The target is a ribosomal-protein-alanine N-acetyltransferase from Propionibacteriales: MVVLRPARLDDLAALRALETACFGRDAWSESALRDELAAVPGTRFVVVAVDRGQDEEVVGYASLFAVAETADVQRIAVRPDWRRRGVGRRLLRALLDEADLRGCREALLEVRADNAAAIAMYERAGFEAIARRPGYYRGEADALVLRLAPLHGSSG

The starting design is a 63-residue minibinder: MERREREREEFERDGREFERDLEDFAEALEDFKENGGDPEGLSFLKYILYKIFILFERFLRRQ

This is the structural model for those sequences.
């Protein structure tokens, strides 16, 4: 029973916890997360996935940067014990729908080249690799640069 | 004290990302010229410039 909703500033603690659980030492700082939330709705769109259980726990989130014709998928994070339940795909769809609503014609992202599950999710959504950035993640892993264009589904 | 340390870490991370983007842009530009201006090379150059723009936008928001 997962519902998506816009992130709010009082989600900050939950977002910090997700970042730590998902990214460890590559986690965004609290200050960076606060800046992202403060930039909504201007250049940002941030969405959370919430379990409609007793405490309405935040189990994932995603962040989009959108300016002019281009959107960048900044982050998609799903709590490890909630993976493989379609939460990531729902978060991605929410970002792409918002990018389309804002008039973007393309979306871009970077993903670890060894993250087969994420790559498969992006490819299913229609993303294609356009580049590889060697050693992008602390020299430990390459990044694949993926692009979706035109944005899928909507003429508006 | 702790907030100042976190602000320093964020500045250093942004600086490393910016330097990496500049290096990757320079390499991609050379590859683009060597490959006769291929469409995939152009797409990557545009992507890197967009990433640099994102860092610049973050900087302006901090002002």
């Amino acid at each position: 029973m997962v519902v998506l909703r816009p992130a709010r500033l009082d989600d900050l603690a939950a977002l910090r916890a997700l970042e730590t659980a998902c990214f460890g030492r590559d986690a965004w700082s609290e200050s960076a997360l606060r800046d992202e939330l403060a930039a909504v709705p201007g250049t940002r769109f941030v969405v959370v996935a919430v379990d409609r259980g007793q405490d309405e726990e935040v189990v994932g989130y995603a962040s989009l940067f959108a300016v002019a014709e281009t959107a960048d998928v900044q982050r998609i994070a799903v709590r490890p014990d909630w993976r493989r339940r379609g939460v990531g795909r729902r978060l991605l769809r929410a970002l792409l729908d918002e990018a389309d609503l804002r008039g973007c014609r393309e979306a871009l992202l970077e993903v670890r080249a060894d993250n087969a599950a994420a790559i498969a999710m992006y490819e299913r959504a229609g993303f294609e690799a356009i580049a590889r950035r060697p050693g992008y993640y602390r020299g430990e892993a390459d990044a694949l640069v993926l692009r979706l264009a035109p944005l899928h589904g909507s003429s508006g | 004290m702790e907030r100042r340390e976190r602000e320093r870490e964020e500045f250093e991370r942004d600086g490393r990302e910016f330097e990496r983007d500049l290096e990757d842009f320079a390499e991609a530009l050379e590859d683009f010229k060597e490959n006769g201006g291929d469409p995939e090379g152009l797409s990557f150059l545009k992507y890197i410039l967009y990433k640099i723009f994102i860092l610049f936008e973050r900087f302006l928001r901090r002002q």

The site spans target strands bearing nonpolar Phe65, Val67, Leu108 and Val145 among charged Arg44, Asp72, Glu110 and Arg133. The binder's helix 2 lies on these strands, while helix 1 reaches Arg133 and the loops carrying Ser29 and Tyr136. All structures and binding outcomes here are computed predictions rather than measured results. Each mutant is compared with its parent, the best design so far.

Problem: What does R58Y+R61P, near the end of helix 2, do?

Solution: It ranks far worse. In the parent, Arg58 hydrogen-bonds to target Gln74 and Arg61 rests against target Ala39. The mutant cannot be placed reliably, but proline plausibly disrupts the helix.

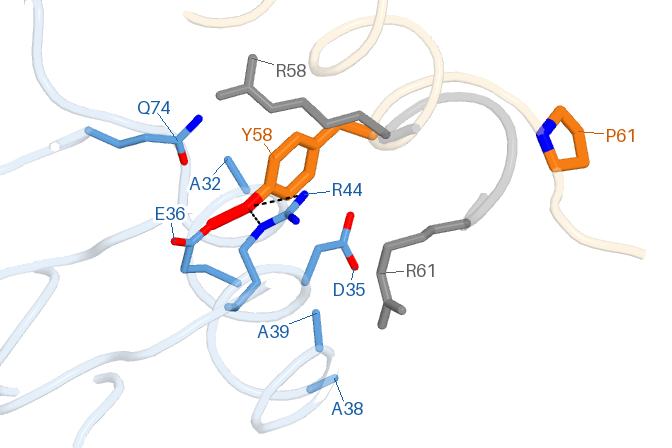
R58Y+R61P near target Ala39 and Gln74, with old side chains gray, new ones orange and target residues blue. Only one of the repeated predictions is pictured each time, with dashes for its possible hydrogen bonds; the text follows the consensus of the predictions, so the two can differ.

Problem: How does E10F+R20I in helix 1 fare?

Solution: The calculation strongly disfavors it and finds no trustworthy pose. Binder Glu10 and Arg20 hydrogen-bond to target Ser29 and the Pro134 backbone, respectively, which neither nonpolar replacement can do.

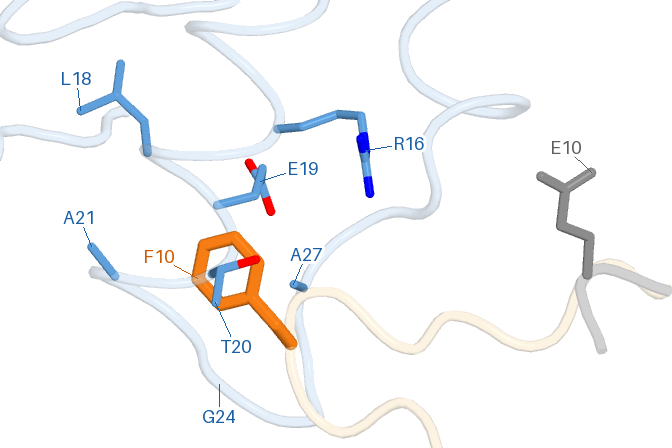
E10F overlaid on the parent's pose, near target Arg16, Glu19 and Ala27.

Problem: What about R3D+R13Q+R20W in the same helix?

Solution: This mutant ranks worse. Asp3 gains a salt bridge to target Arg16 but sits near like-charged Glu30, and Gln13 stays peripheral. Trp20 lies against target Gly135 and Tyr136 without bonding to Pro134, and binder Arg58 loses target Gln74. No single mutation can be blamed.

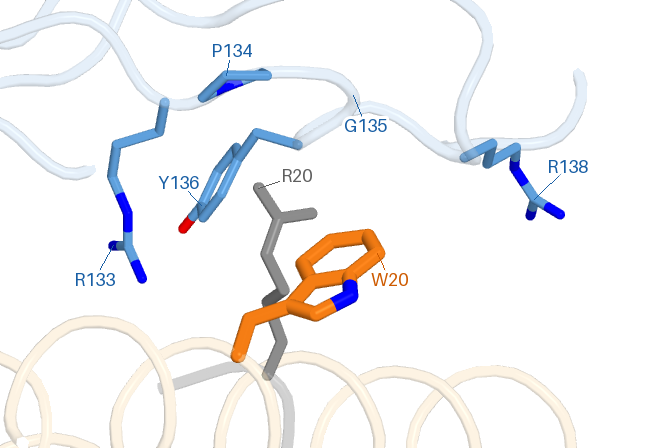
R20W beside target Pro134, Gly135 and Tyr136.

Problem: Where does R58M+R61P rank?

Solution: Far worse than the parent, with no dependable pose. Methionine cannot reproduce arginine's hydrogen bond to target Gln74, and proline may again distort helix 2.

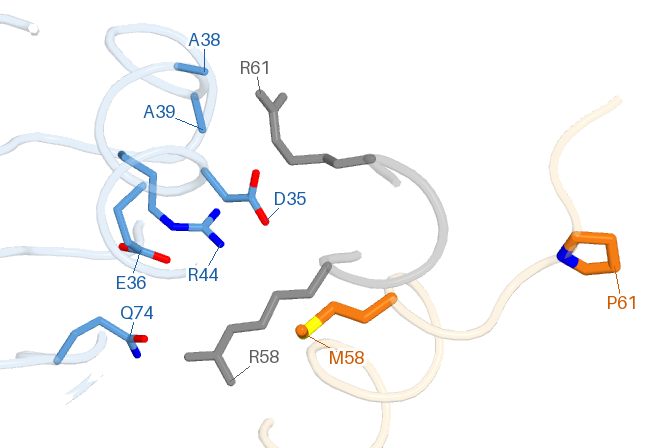
R58M+R61P on the parent's pose, near target Ala39, Arg44 and Gln74.

Problem: What follows from R20F+F53M, one mutation in each helix?

Solution: By the model, the mutant is less likely to bind. The parent's Arg20 contacts target Pro134 and Tyr136, and its Phe53 covers target Phe65 and Val67. Flexible methionine may cover that patch less well, though the new placement is uncertain.

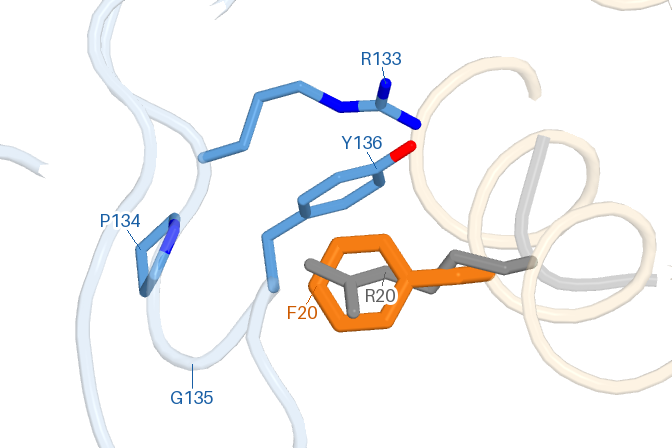
R20F beside target Arg133, Pro134 and Tyr136.

Problem: Does removing one methyl group from helix 2, with I54V, matter?

Solution: Yes, it ranks worse. Ile54 touches target Phe65 and Asp72, whereas Val54 reaches only Phe65. Reduced packing may be the cost in this parent, although contacts change elsewhere too, including a new salt bridge from binder Arg62 to target Asp35.

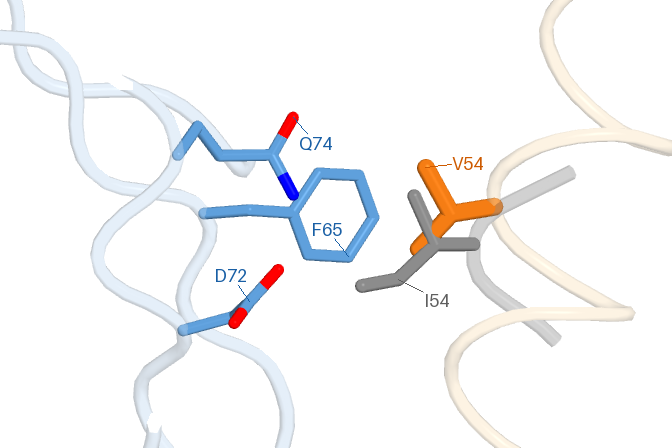
I54V with target Phe65, Asp72 and Gln74.

Problem: What does R58Y do alone?

Solution: It is disfavored by the calculation, and its pose is unresolved. Arginine's bond to target Gln74 may outweigh repulsion from nearby Arg44. The drop is smaller than for R58Y+R61P, suggesting that proline adds its own penalty.

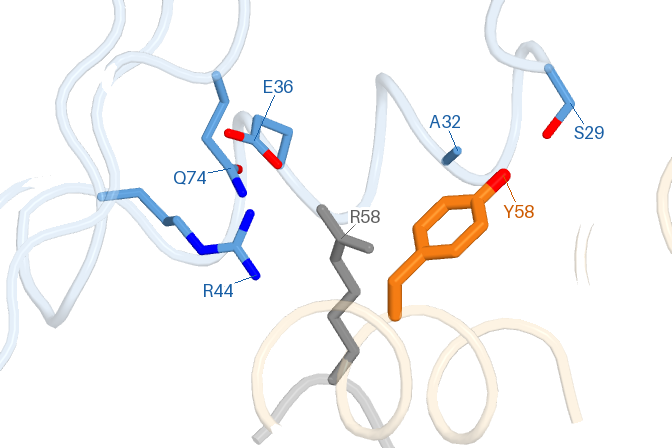
R58Y near target Glu36, Arg44 and Gln74.

Problem: How does I54L+R61H compare?

Solution: It ranks far worse. Leucine changes the branching next to target Phe65, and histidine shortens the reach toward target Ala39. Without a reliable pose, contacts cannot tell us which matters.

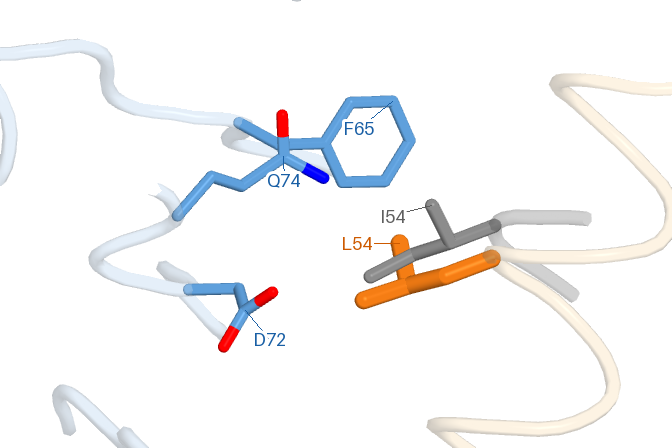
I54L beside target Phe65, Asp72 and Gln74.

Problem: What happens when F53I swaps a ring for a branched chain?

Solution: Binding becomes less likely, by the model. Phe53 lies against target Phe65 and Val67, while Ile53 keeps no lasting target contact. Reach and shape seem to count here, beyond hydrophobicity.

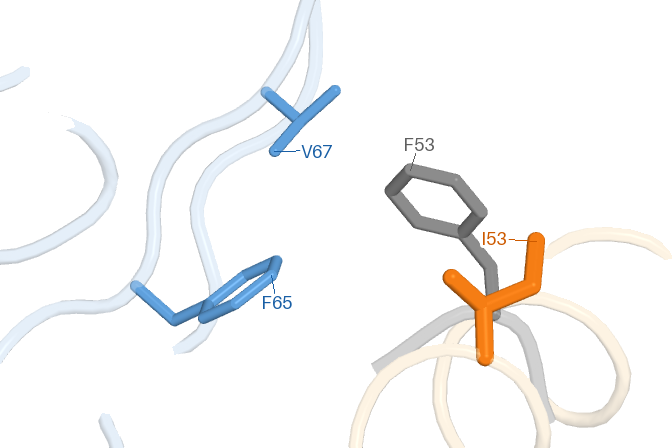
F53I with target Phe65 and Val67.

Problem: What is the effect of D21F+F44L, spanning both helices?

Solution: The pair is strongly disfavored by the calculation, with no settled pose. It removes the carboxylate that pairs with target Arg133 and the ring that covers target Ala131 and Arg133. Either loss could contribute.

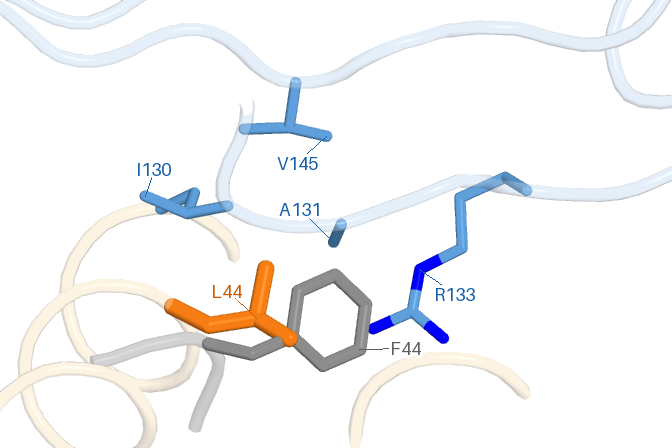
F44L near target Ala131, Arg133 and Val145.

Problem: And D21N+Y47F, also spanning both helices?

Solution: It ranks far better and becomes the parent. Asn21 replaces the salt bridge to target Arg133 with a hydrogen bond. Phe47 gives up tyrosine's hydrogen bonds to target Glu110 and Arg133, still packs against Leu108, Glu110 and Val145, and adds Asp72 and Leu109. The binder shifts, bringing its Glu40 to target Ile130 and its Ser43 to target Glu106 and Leu108. Perhaps the ring seats better without its hydroxyl, but neither mutation is tested alone.

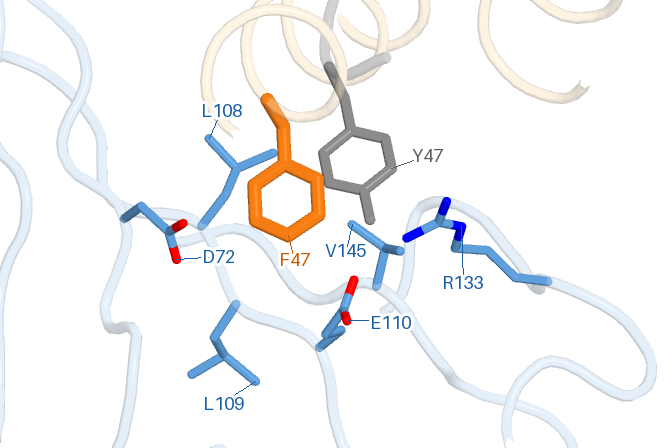
Y47F among target Asp72, Leu108, Glu110 and Val145.

Problem: What does I48L do in the middle of helix 2?

Solution: The calculation favors it, so it is carried forward. Ile48 presses against target Arg133, whereas Leu48 only grazes it. Contacts do not explain the gain, though leucine's greater helix propensity might.

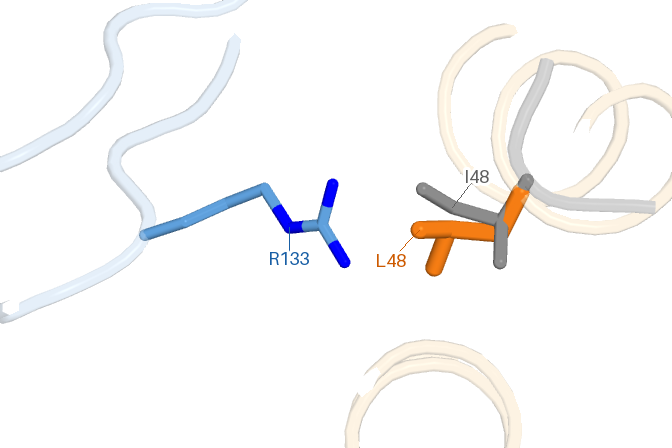
I48L beside target Arg133.

Problem: What comes of replacing three arginines, with R6H+R20D+R61E?

Solution: The mutant is far less likely to bind, by the model. Position 6 stays off the target, Asp20 loses target Pro134 and Tyr136, and Glu61 forfeits the salt bridge that Arg61 now makes with target Asp35. Reversing charge near that acid plausibly contributes.

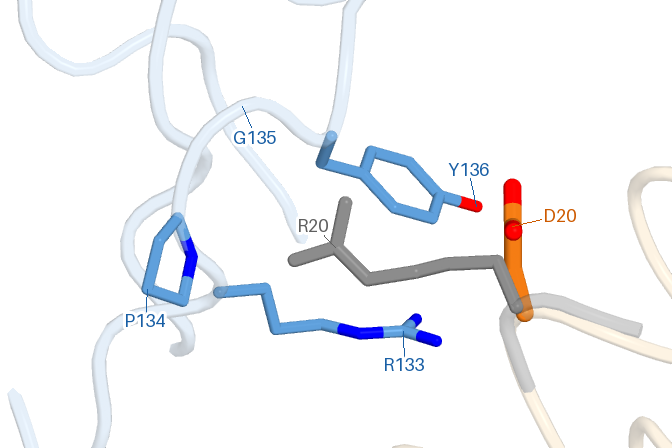
R20D near target Arg133, Pro134 and Tyr136.

Problem: How does R13H+R20M+S43Y fare?

Solution: It ranks far worse. His13 loses hydrogen bonds to the target backbone at Arg25 and Ala27, and Met20 retains only target Tyr136. Tyr43 trades serine's bonds to target Glu106 and Arg147 for packing against Ile130 and Arg147. Together, the polar losses may outweigh that packing.

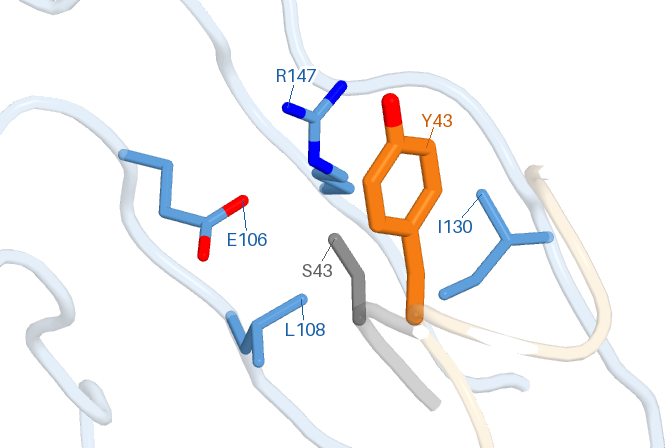
S43Y among target Glu106, Ile130 and Arg147.

Problem: What about E10I+R20W in helix 1?

Solution: The calculation strongly disfavors it and leaves its placement in doubt. Glu10 now hydrogen-bonds to target Ser31, and Arg20 to target Pro134. Hydrophobic replacements may suit these polar partners poorly.

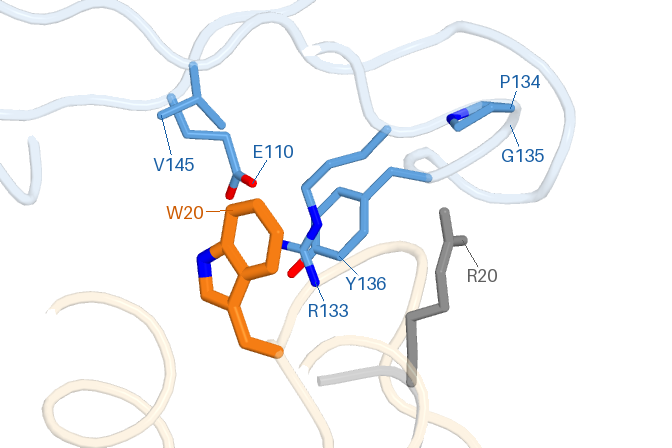
R20W overlaid on the parent's pose, near target Arg133, Pro134 and Tyr136.

Problem: Where does N21D+D24W+I54N land?

Solution: It ranks far worse, without a credible pose. Asp21 restores the starting residue, tryptophan cannot keep Asp24's salt bridge to target Arg133, and Asn54 offers a polar amide where isoleucine meets target Phe65. Their effects cannot be separated.

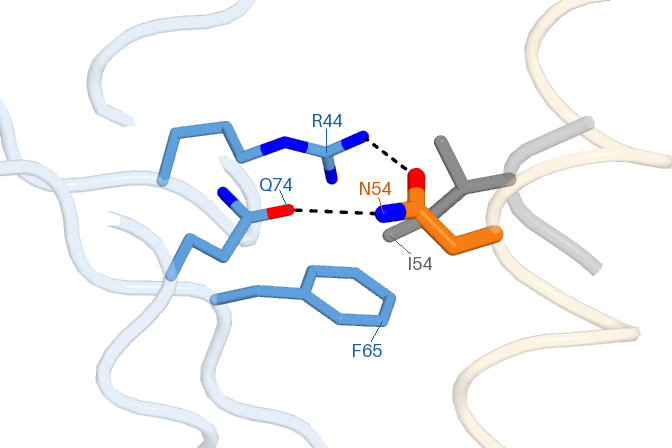
I54N near target Arg44, Phe65 and Gln74.

Problem: What do the larger side chains of S43K+Y50W bring to helix 2?

Solution: A mutant far less likely to bind, by the model. Trp50 adds contacts with target Ala71, Asp72 and Leu108 but drops tyrosine's bond to the Val67 backbone. Lys43 loses serine's bonds to target Glu106 and Arg147, and binder Glu40 leaves target Ile130. The added bulk may unseat this end of the helix.

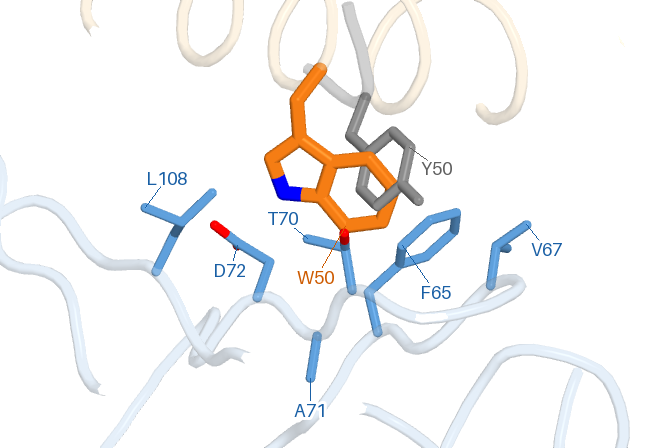
Y50W among target Phe65, Val67, Asp72 and Leu108.

Problem: What does Y50M+K51R+I54V do along the same helix?

Solution: It ranks better and becomes the parent. Met50 keeps the packing against target Phe65, Val67 and Thr70 without tyrosine's hydrogen bond, and Val54 still touches Phe65. Arg51 bridges both target Asp72 and Glu110, where the parent's Lys51 reaches only Asp72. That pairing may help, but is not tested alone. Notice that I54V, disfavored by itself earlier, is accommodated in this setting.

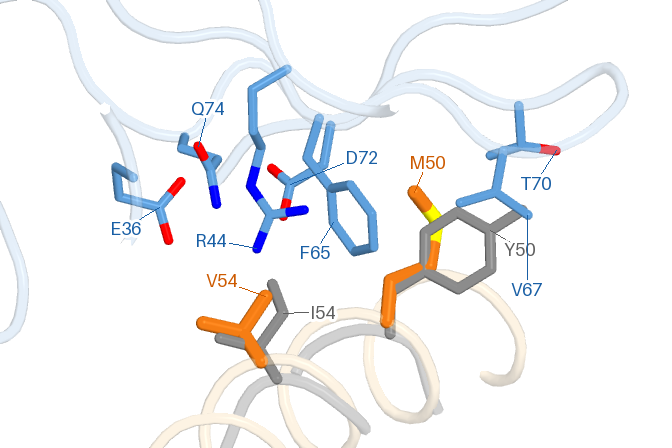
Y50M+I54V near target Phe65, Val67, Thr70 and Asp72.

Problem: How does R20Q+L49I+R61N compare?

Solution: It ranks about the same, and the parent stays. Gln20 keeps target Tyr136, losing both the Pro134 bond and the like-charge encounter with Arg133. Position 49 stays off the target, while Asn61 hydrogen-bonds to target Asp35, which Arg61 now only brushes. Gains and losses may cancel.

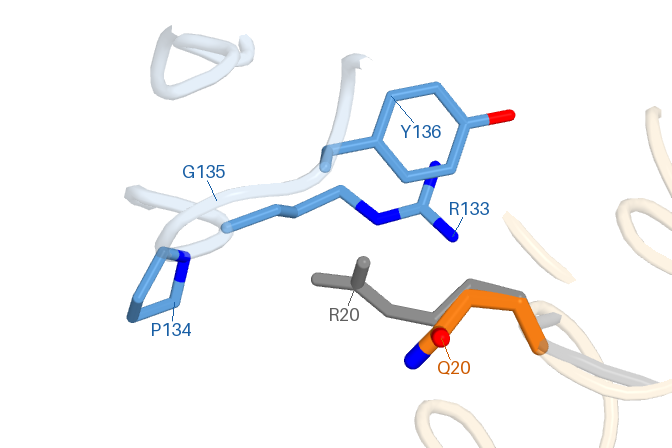
R20Q beside target Arg133, Pro134 and Tyr136.

The best design carries D21N+Y47F+I48L+Y50M+K51R+I54V and ranks far better than the start: MERREREREEFERDGREFERNLEDFAEALEDFKENGGDPEGLSFLKFLLMRIFVLFERFLRRQ

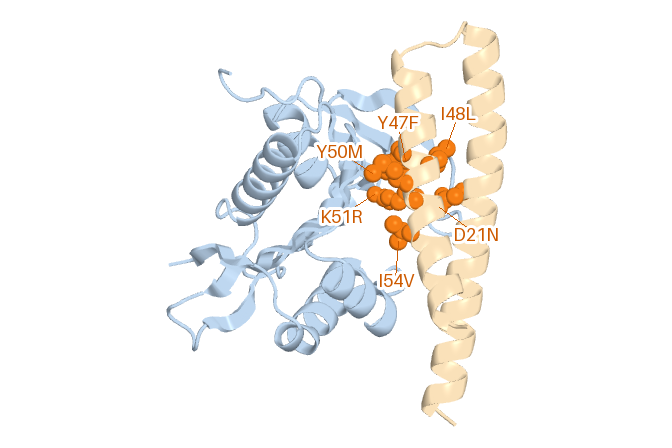
The final complex, with the target pale blue, the binder pale orange and mutated side chains as orange spheres.

So what does this target want? The predictions favor a nonpolar face on binder helix 2: Phe44 against target Ala131 and Arg133, Phe47 against target Leu108 and Val145, and Met50, Phe53 and Val54 around target Phe65. Polar partners border that face, with binder Arg51 bridging target Asp72 and Glu110, small Ser43 bonding to target Glu106 and Arg147, and Glu57 pairing with target Arg44. On helix 1, the favored design holds target Arg133 with Asn21 and Asp24 and lays a long polar side chain at position 20 against target Tyr136.

The predictions disfavor isoleucine at binder position 53, tyrosine at 58 and, apparently, proline at 61. Hydrophobic residues at 10 or 20 and large ones at 43 also appear only in mutants that rank worse, though always alongside other mutations.